# Reshaping a minibinder's interface with a bacterial YcfA family protein

The surface to be covered on the target, a bacterial YcfA family protein, spans a set of strands and a neighbouring helix, where charged and polar side chains mingle with nonpolar ones. The binder is a helical minibinder of 83 residues. All structures and outcomes described here are computed predictions, and none comes from an experiment.

Target sequence: MSAKPGIFSGRELVKIFQKMGYEKVSQRGSHIKLRNNETESVIIIPDHKEVDRWTLKTILRQAEISENELGKYL

Starting binder: MTKKEKYLNQIIDIAAEMMRKYDDDDSLLLGVVDIVSDLPKGNGDKEEILERLKRLFKQAPGSDKGELVKKFKELVEKFLEED

A model of the two together, with the target as the first chain:
């Protein structure tokens, strides 16, 4: 099925982070900027069909969450 | 485990710190994300990446921001030197 962790499109990541309370605040080219209004954390997600592993790690560190925590919102 | 992977983890940590501290500097954030995205590809154009780093450093005036960009640049250079 589609529950493989670590292989996400940018659009899938946006939807996942929106479930966590992030809102889209701007987009510059293929880069979508999201902000969590409670924590004031900001992340940037590339709108690619496959977001590579290291870019995903950077996004998770910006959000201060683990891959395990990300998995709860799939 | 590998030296390249160790540097890449440190690069990611510094990148995240810059993004948290300077979240209103879109040029900085975009430049950092582009470099982080390109490094793991084993990619080819080391000279282009170094030129991007040079531009990023010039865009970051002021002591605190410049120091983080300098640290990011140093780590990326170490990553690129590892085969």
């Amino acid at each position: 099925m589609s529950a493989k962790p670590g292989i996400f499109s940018g659009r899938e990541l946006v939807k996942i982070f929106q479930k966590m309370g992030y809102e889209k605040v701007s987009q510059r080219g293929s880069h979508i900027k999201l902000r969590n209004n409670e924590t004031e954390s900001v992340i940037i997600i590339p709108d690619h069909k496959e977001v590579d592993r290291w870019t995903l790690k950077t996004i998770l560190r910006q959000a201060e969450i683990s891959e395990n925590e990300l998995g709860k919102y799939l | 485990m590998t030296k390249k992977e160790k540097y890449l983890n440190q690069i990611i940590d510094i990148a995240a710190e810059m993004m948290r501290k300077y979240d209103d500097d879109d040029s900085l954030l975009l430049g950092v994300v582009d470099i982080v995205s390109d490094l793991p590809k084993g990619n080819g154009d080391k000279e282009e990446i170094l030129e991007r780093l040079k531009r990023l450093f010039k865009q970051a005036p002021g002591s605190d921001k410049g120091e983080l960009v300098k640290k990011f640049k140093e780590l990326v250079e170490k990553f690129l030197e590892e085969d």

Each design is made from the best one so far, called the baseline, and compared with it. Changes always refer to the binder.

## 1. A16L

A16L ranks lower than the starting baseline and is dropped. Leucine adds nonpolar bulk to the binder's first helix, but neither version settles into a reliable position on the target, so no contact explains the loss.

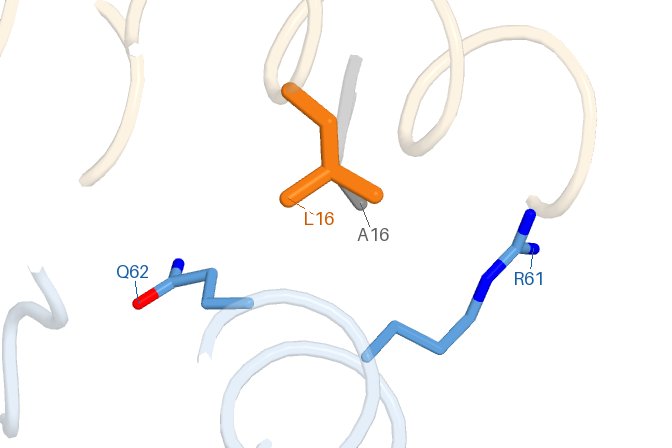
A16L is shown with the old side chain in gray, the new one in orange, and target Arg61 and Gln62 in blue. Throughout, dashed lines are the polar contacts of just the one model drawn; the text counts only contacts that most of the models share.

## 2. I12W

I12W comes out behind in the prediction, so Ile12 stays. Tryptophan's broad ring may be hard to accommodate on the first helix, though with neither design placed confidently, this is a guess.

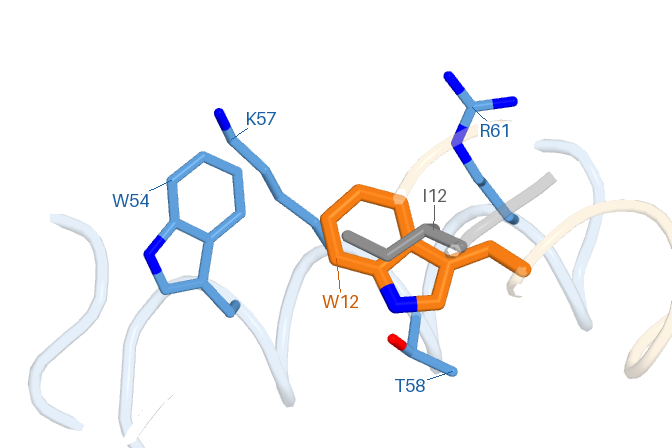
I12W is shown with target Trp54, Lys57, Thr58 and Arg61.

## 3. D26Y

With D26Y, the design ranks lower and is set aside. An aromatic ring replaces a small acid on the binder's second helix. The binding mode is uncertain before and after, so added bulk and lost charge are both possible causes.

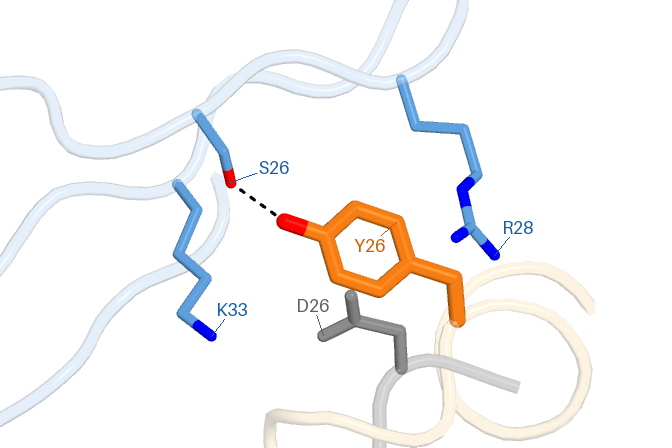
D26Y is shown with target Ser26, Arg28 and Lys33.

## 4. L8D

L8D ranks about level with the baseline, which is retained. Trading a hydrophobic side chain for an acid is a sharp chemical shift in the first helix, but neither version offers dependable contacts to interpret.

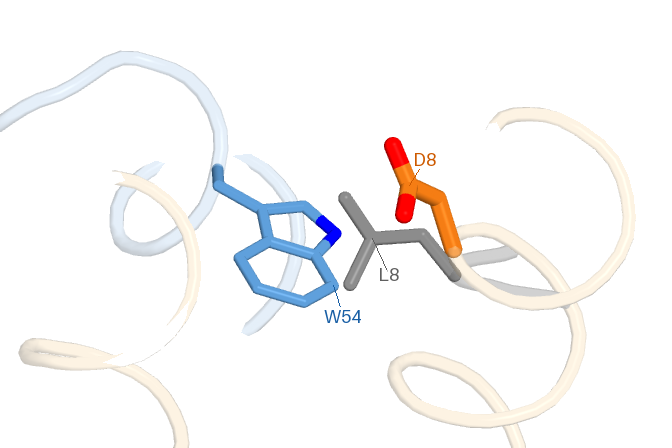
L8D is shown with target Trp54.

## 5. R20K

R20K makes little difference to the ranking and is not kept. Lysine preserves the positive charge on the first helix with fewer hydrogen-bond donors, and the binder's placement remains unresolved.

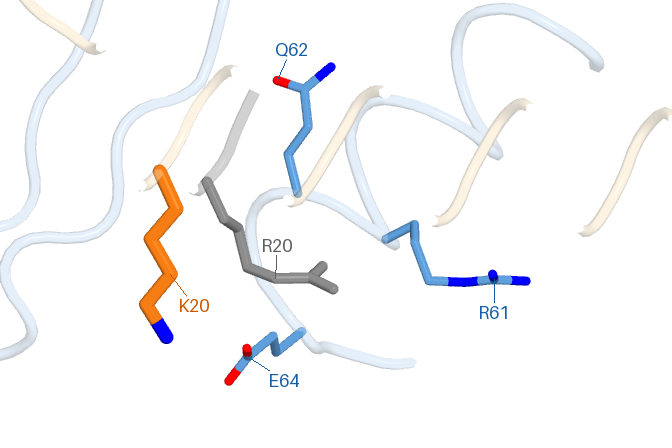
R20K is shown with target Arg61, Gln62 and Glu64.

## 6. D26N

D26N falls behind in the prediction, leaving Asp26 in place. Asparagine is close to aspartate in size but neutral. Since tyrosine also ranks lower here, the negative charge may matter, although there is no trustworthy complex to confirm it.

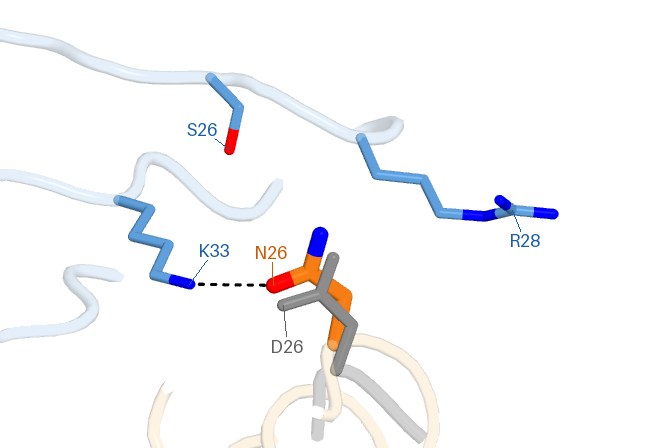
D26N is shown with target Ser26, Arg28 and Lys33.

## 7. L30I

L30I comes out far ahead in the prediction and becomes the baseline. The binder now takes up a confident position, with Ile30 of its second helix resting against Arg28, His31 and Ile44 on the target's strands. Isoleucine matches leucine in size but branches closer to the backbone, which suggests that shape matters at this patch.

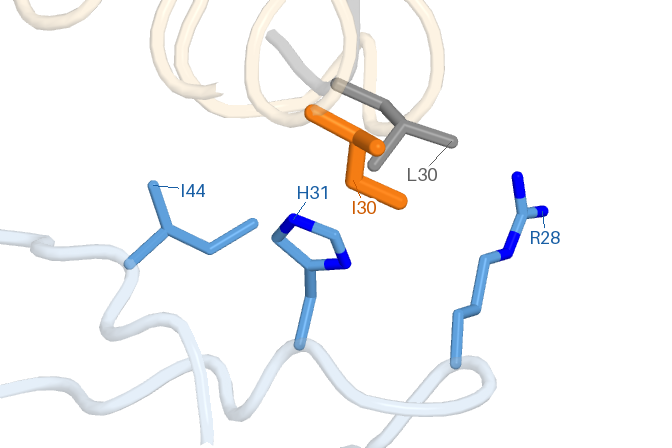
L30I is shown with target Arg28, His31 and Ile44.

## 8. I30G

I30G ranks far lower, so Ile30 is retained. Glycine has no side chain to lay against target Arg28, His31 and Ile44, and the binder's placement becomes uncertain again. Lost packing is a likely cause, perhaps compounded by glycine's tendency to destabilize helices.

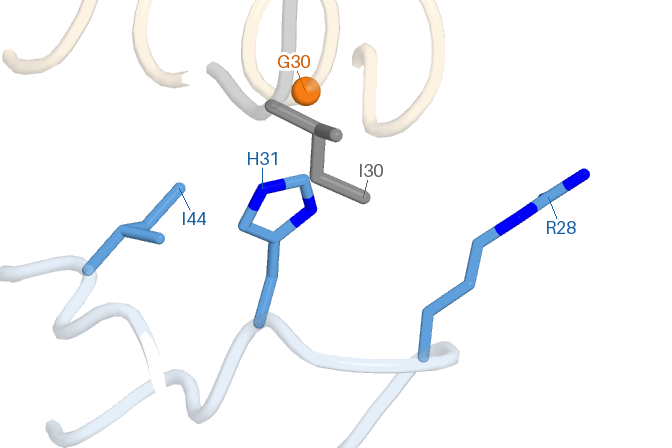
I30G is shown with target Arg28, His31 and Ile44.

## 9. S27D

S27D ranks higher and is carried forward alongside L30I. Serine on the second helix only grazes target Arg28, whereas aspartate forms a salt bridge with it. This pairing of opposite charges plausibly explains the gain, though binder Ser37 also picks up a hydrogen bond to target Thr55.

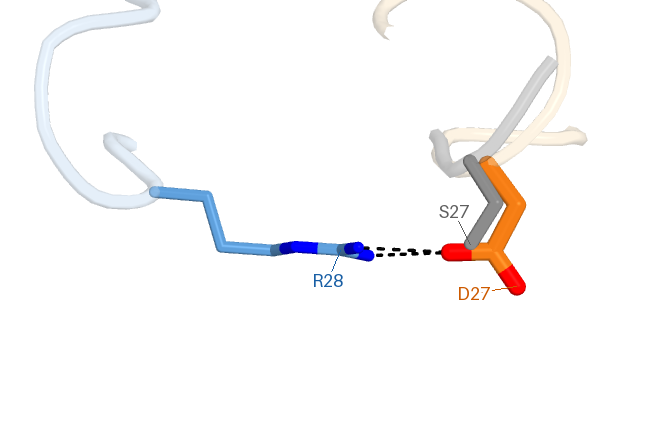
S27D is shown with target Arg28.

## 10. S63P

S63P leaves the ranking essentially unchanged and is not adopted. Neither serine nor the more rigid proline makes a lasting target contact from this binder loop. Elsewhere, binder Asp34 loses its packing against target His31 at no evident cost.

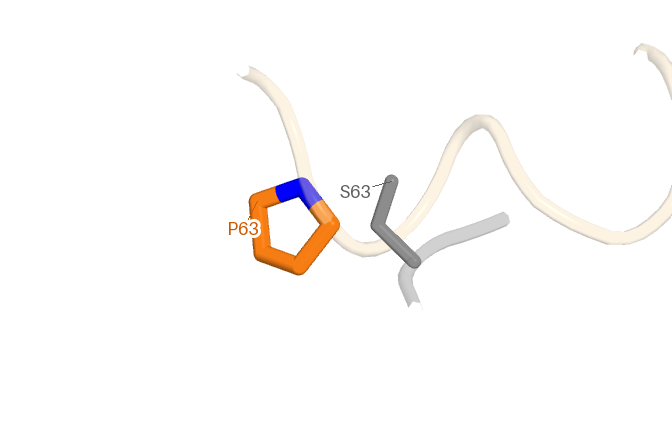
S63P is shown with no target residue close enough to draw.

## 11. L8M+N9H

L8M+N9H comes out ahead in the prediction, and both changes join the baseline. These first-helix positions lie against target Trp54 before and after. His9 adds a hydrogen bond involving the backbone with target Arg61, and binder Val36 now meets Trp54 too. Flexible methionine and a histidine ring may fit the tryptophan better, but neither change is tested alone, so neither can take the credit.

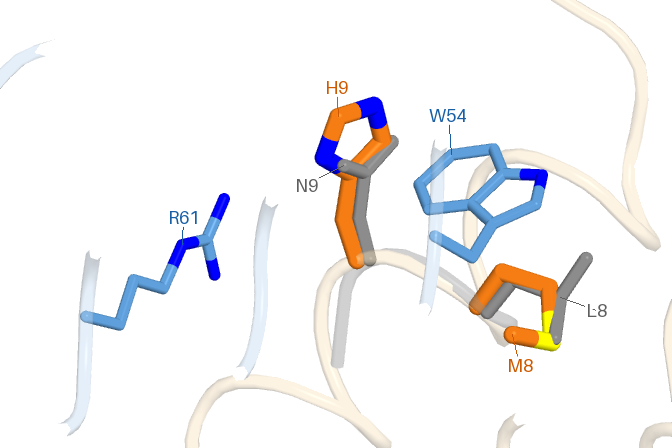
L8M+N9H is shown with target Trp54 and Arg61.

## 12. S37E

With S37E, the design ranks about the same, and Ser37 stays. The longer glutamate on the second helix gives up serine's hydrogen bond to target Thr55 and makes one to His48 in a target loop. The exchange appears roughly even.

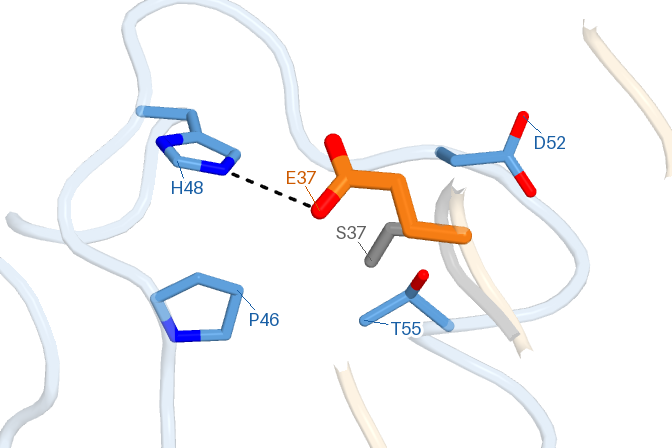
S37E is shown with target Pro46, His48, Asp52 and Thr55.

## 13. D34V

D34V comes out behind in the prediction and is discarded. Asp34 on the binder's second helix both leans on target His31 and hydrogen-bonds to it, while valine hardly reaches it. Binder Leu29 also loses contact with target Lys33. New packing, of binder Met19 with target Ile44 and binder Val33 with His31, apparently fails to compensate.

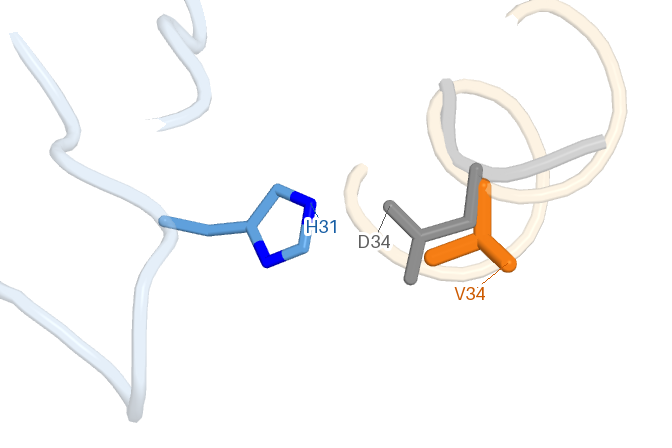
D34V is shown with target His31.

## 14. I30R

I30R ranks lower, and the baseline holds. Arginine still lies against target Arg28 and His31, but it misses Ile44 and brings a positive charge near that of Arg28. Binder Met19 gains contact with Ile44, while binder Leu29 parts from target Lys33. Repulsion and poorer nonpolar fit probably contribute, and the remaining packing may explain why the loss is smaller than with glycine.

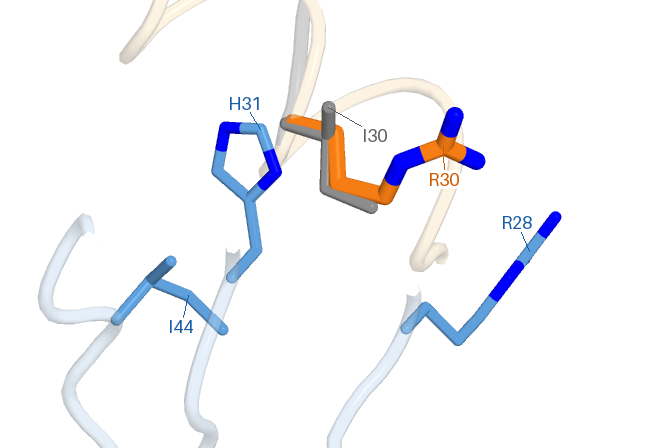
I30R is shown with target Arg28, His31 and Ile44.

## 15. V36I+S37E

V36I+S37E finishes about level with the baseline, so neither change is kept. On the second helix, the larger Ile36 preserves valine's contact with target Trp54 and also reaches Thr58. Glu37 again trades target Thr55 for His48 as a hydrogen-bond partner. The extra packing brings no clear predicted benefit in this pair.

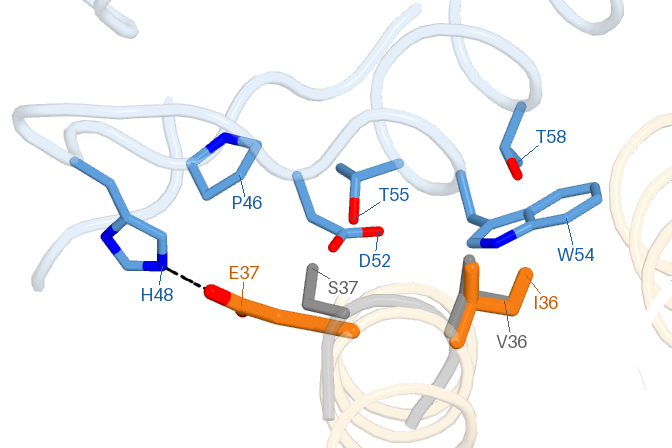
V36I+S37E is shown with target His48, Trp54, Thr55, Thr58 and their neighbours.

## 16. D13E+D23S

The ranking holds steady with D13E+D23S, and the baseline stands. Glu13 on the first helix keeps the salt bridge to target Arg61 and adds packing against it, but binder His9 loses its hydrogen bond to that residue. In a binder loop, Ser23 preserves aspartate's contact with target Val42 and its backbone hydrogen bond with target Lys33, so neither seems to need the charge.

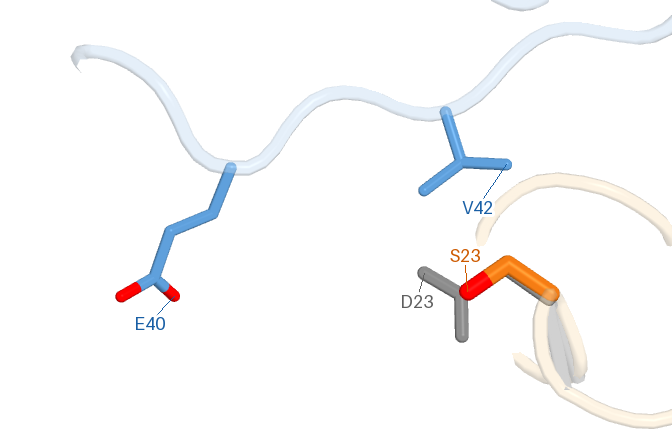
The D23S change of this pair is shown with target Glu40 and Val42.

## 17. D13E

D13E alone ranks about even with the baseline and is left out. Glutamate again keeps the salt bridge and lies along target Arg61. That added contact may be offset by two losses: the hydrogen bond between binder His9 and Arg61, and the packing of binder Ile12 against target Thr58.

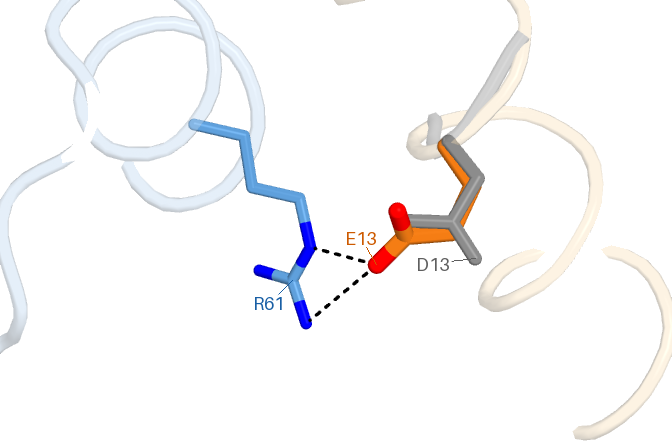
D13E is shown with target Arg61.

## What the target wants from a binder

The best design carries L8M+N9H+S27D+L30I. It ranks far higher than the start and has a confidently predicted interface.

Final binder: MTKKEKYMHQIIDIAAEMMRKYDDDDDLLIGVVDIVSDLPKGNGDKEEILERLKRLFKQAPGSDKGELVKKFKELVEKFLEED

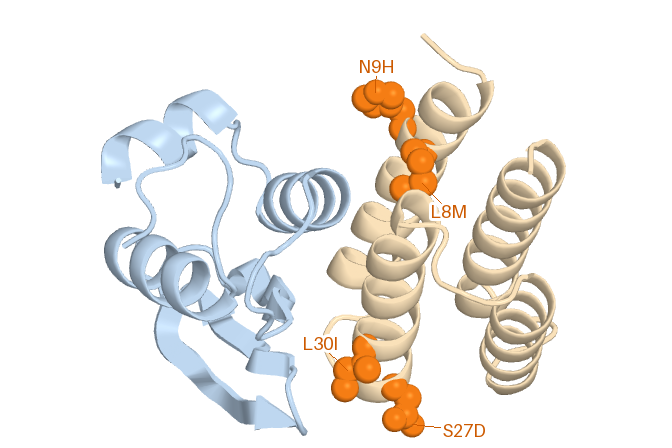
The final complex is shown with the target in pale blue, the binder in pale orange, and side chains that differ from the start as orange spheres.

Against the target's strands, the predictions favor nonpolar packing bordered by acids. Binder Ile30 matters most among the changes, fitting against target Arg28, His31 and Ile44, while binder Leu29 and Val33 also cover Ile44. Around them, binder Asp26 and Asp27 form salt bridges with target Lys33 and Arg28 respectively, and binder Asp34 hydrogen-bonds to His31.

On the target's helix, the favored design surrounds Trp54 with binder Glu5, Met8, His9, Ile12, Val36 and Pro40. Binder Ile12 and the small Ala16 lie against target Arg61, which may explain in hindsight why bulkier replacements rank lower. Acids again meet arginines, with binder Glu5 pairing with target Arg53 and either aspartate or glutamate at binder position 13 pairing with Arg61. Binder position 37 accepts serine or glutamate as a hydrogen-bonding side chain.

The predictions disfavor leucine, glycine or arginine at binder position 30, and valine at 34. More tentatively, because these comparisons lack a reliable binding mode, they also argue against adding bulk at 12 or 16 and removing the charge at 26.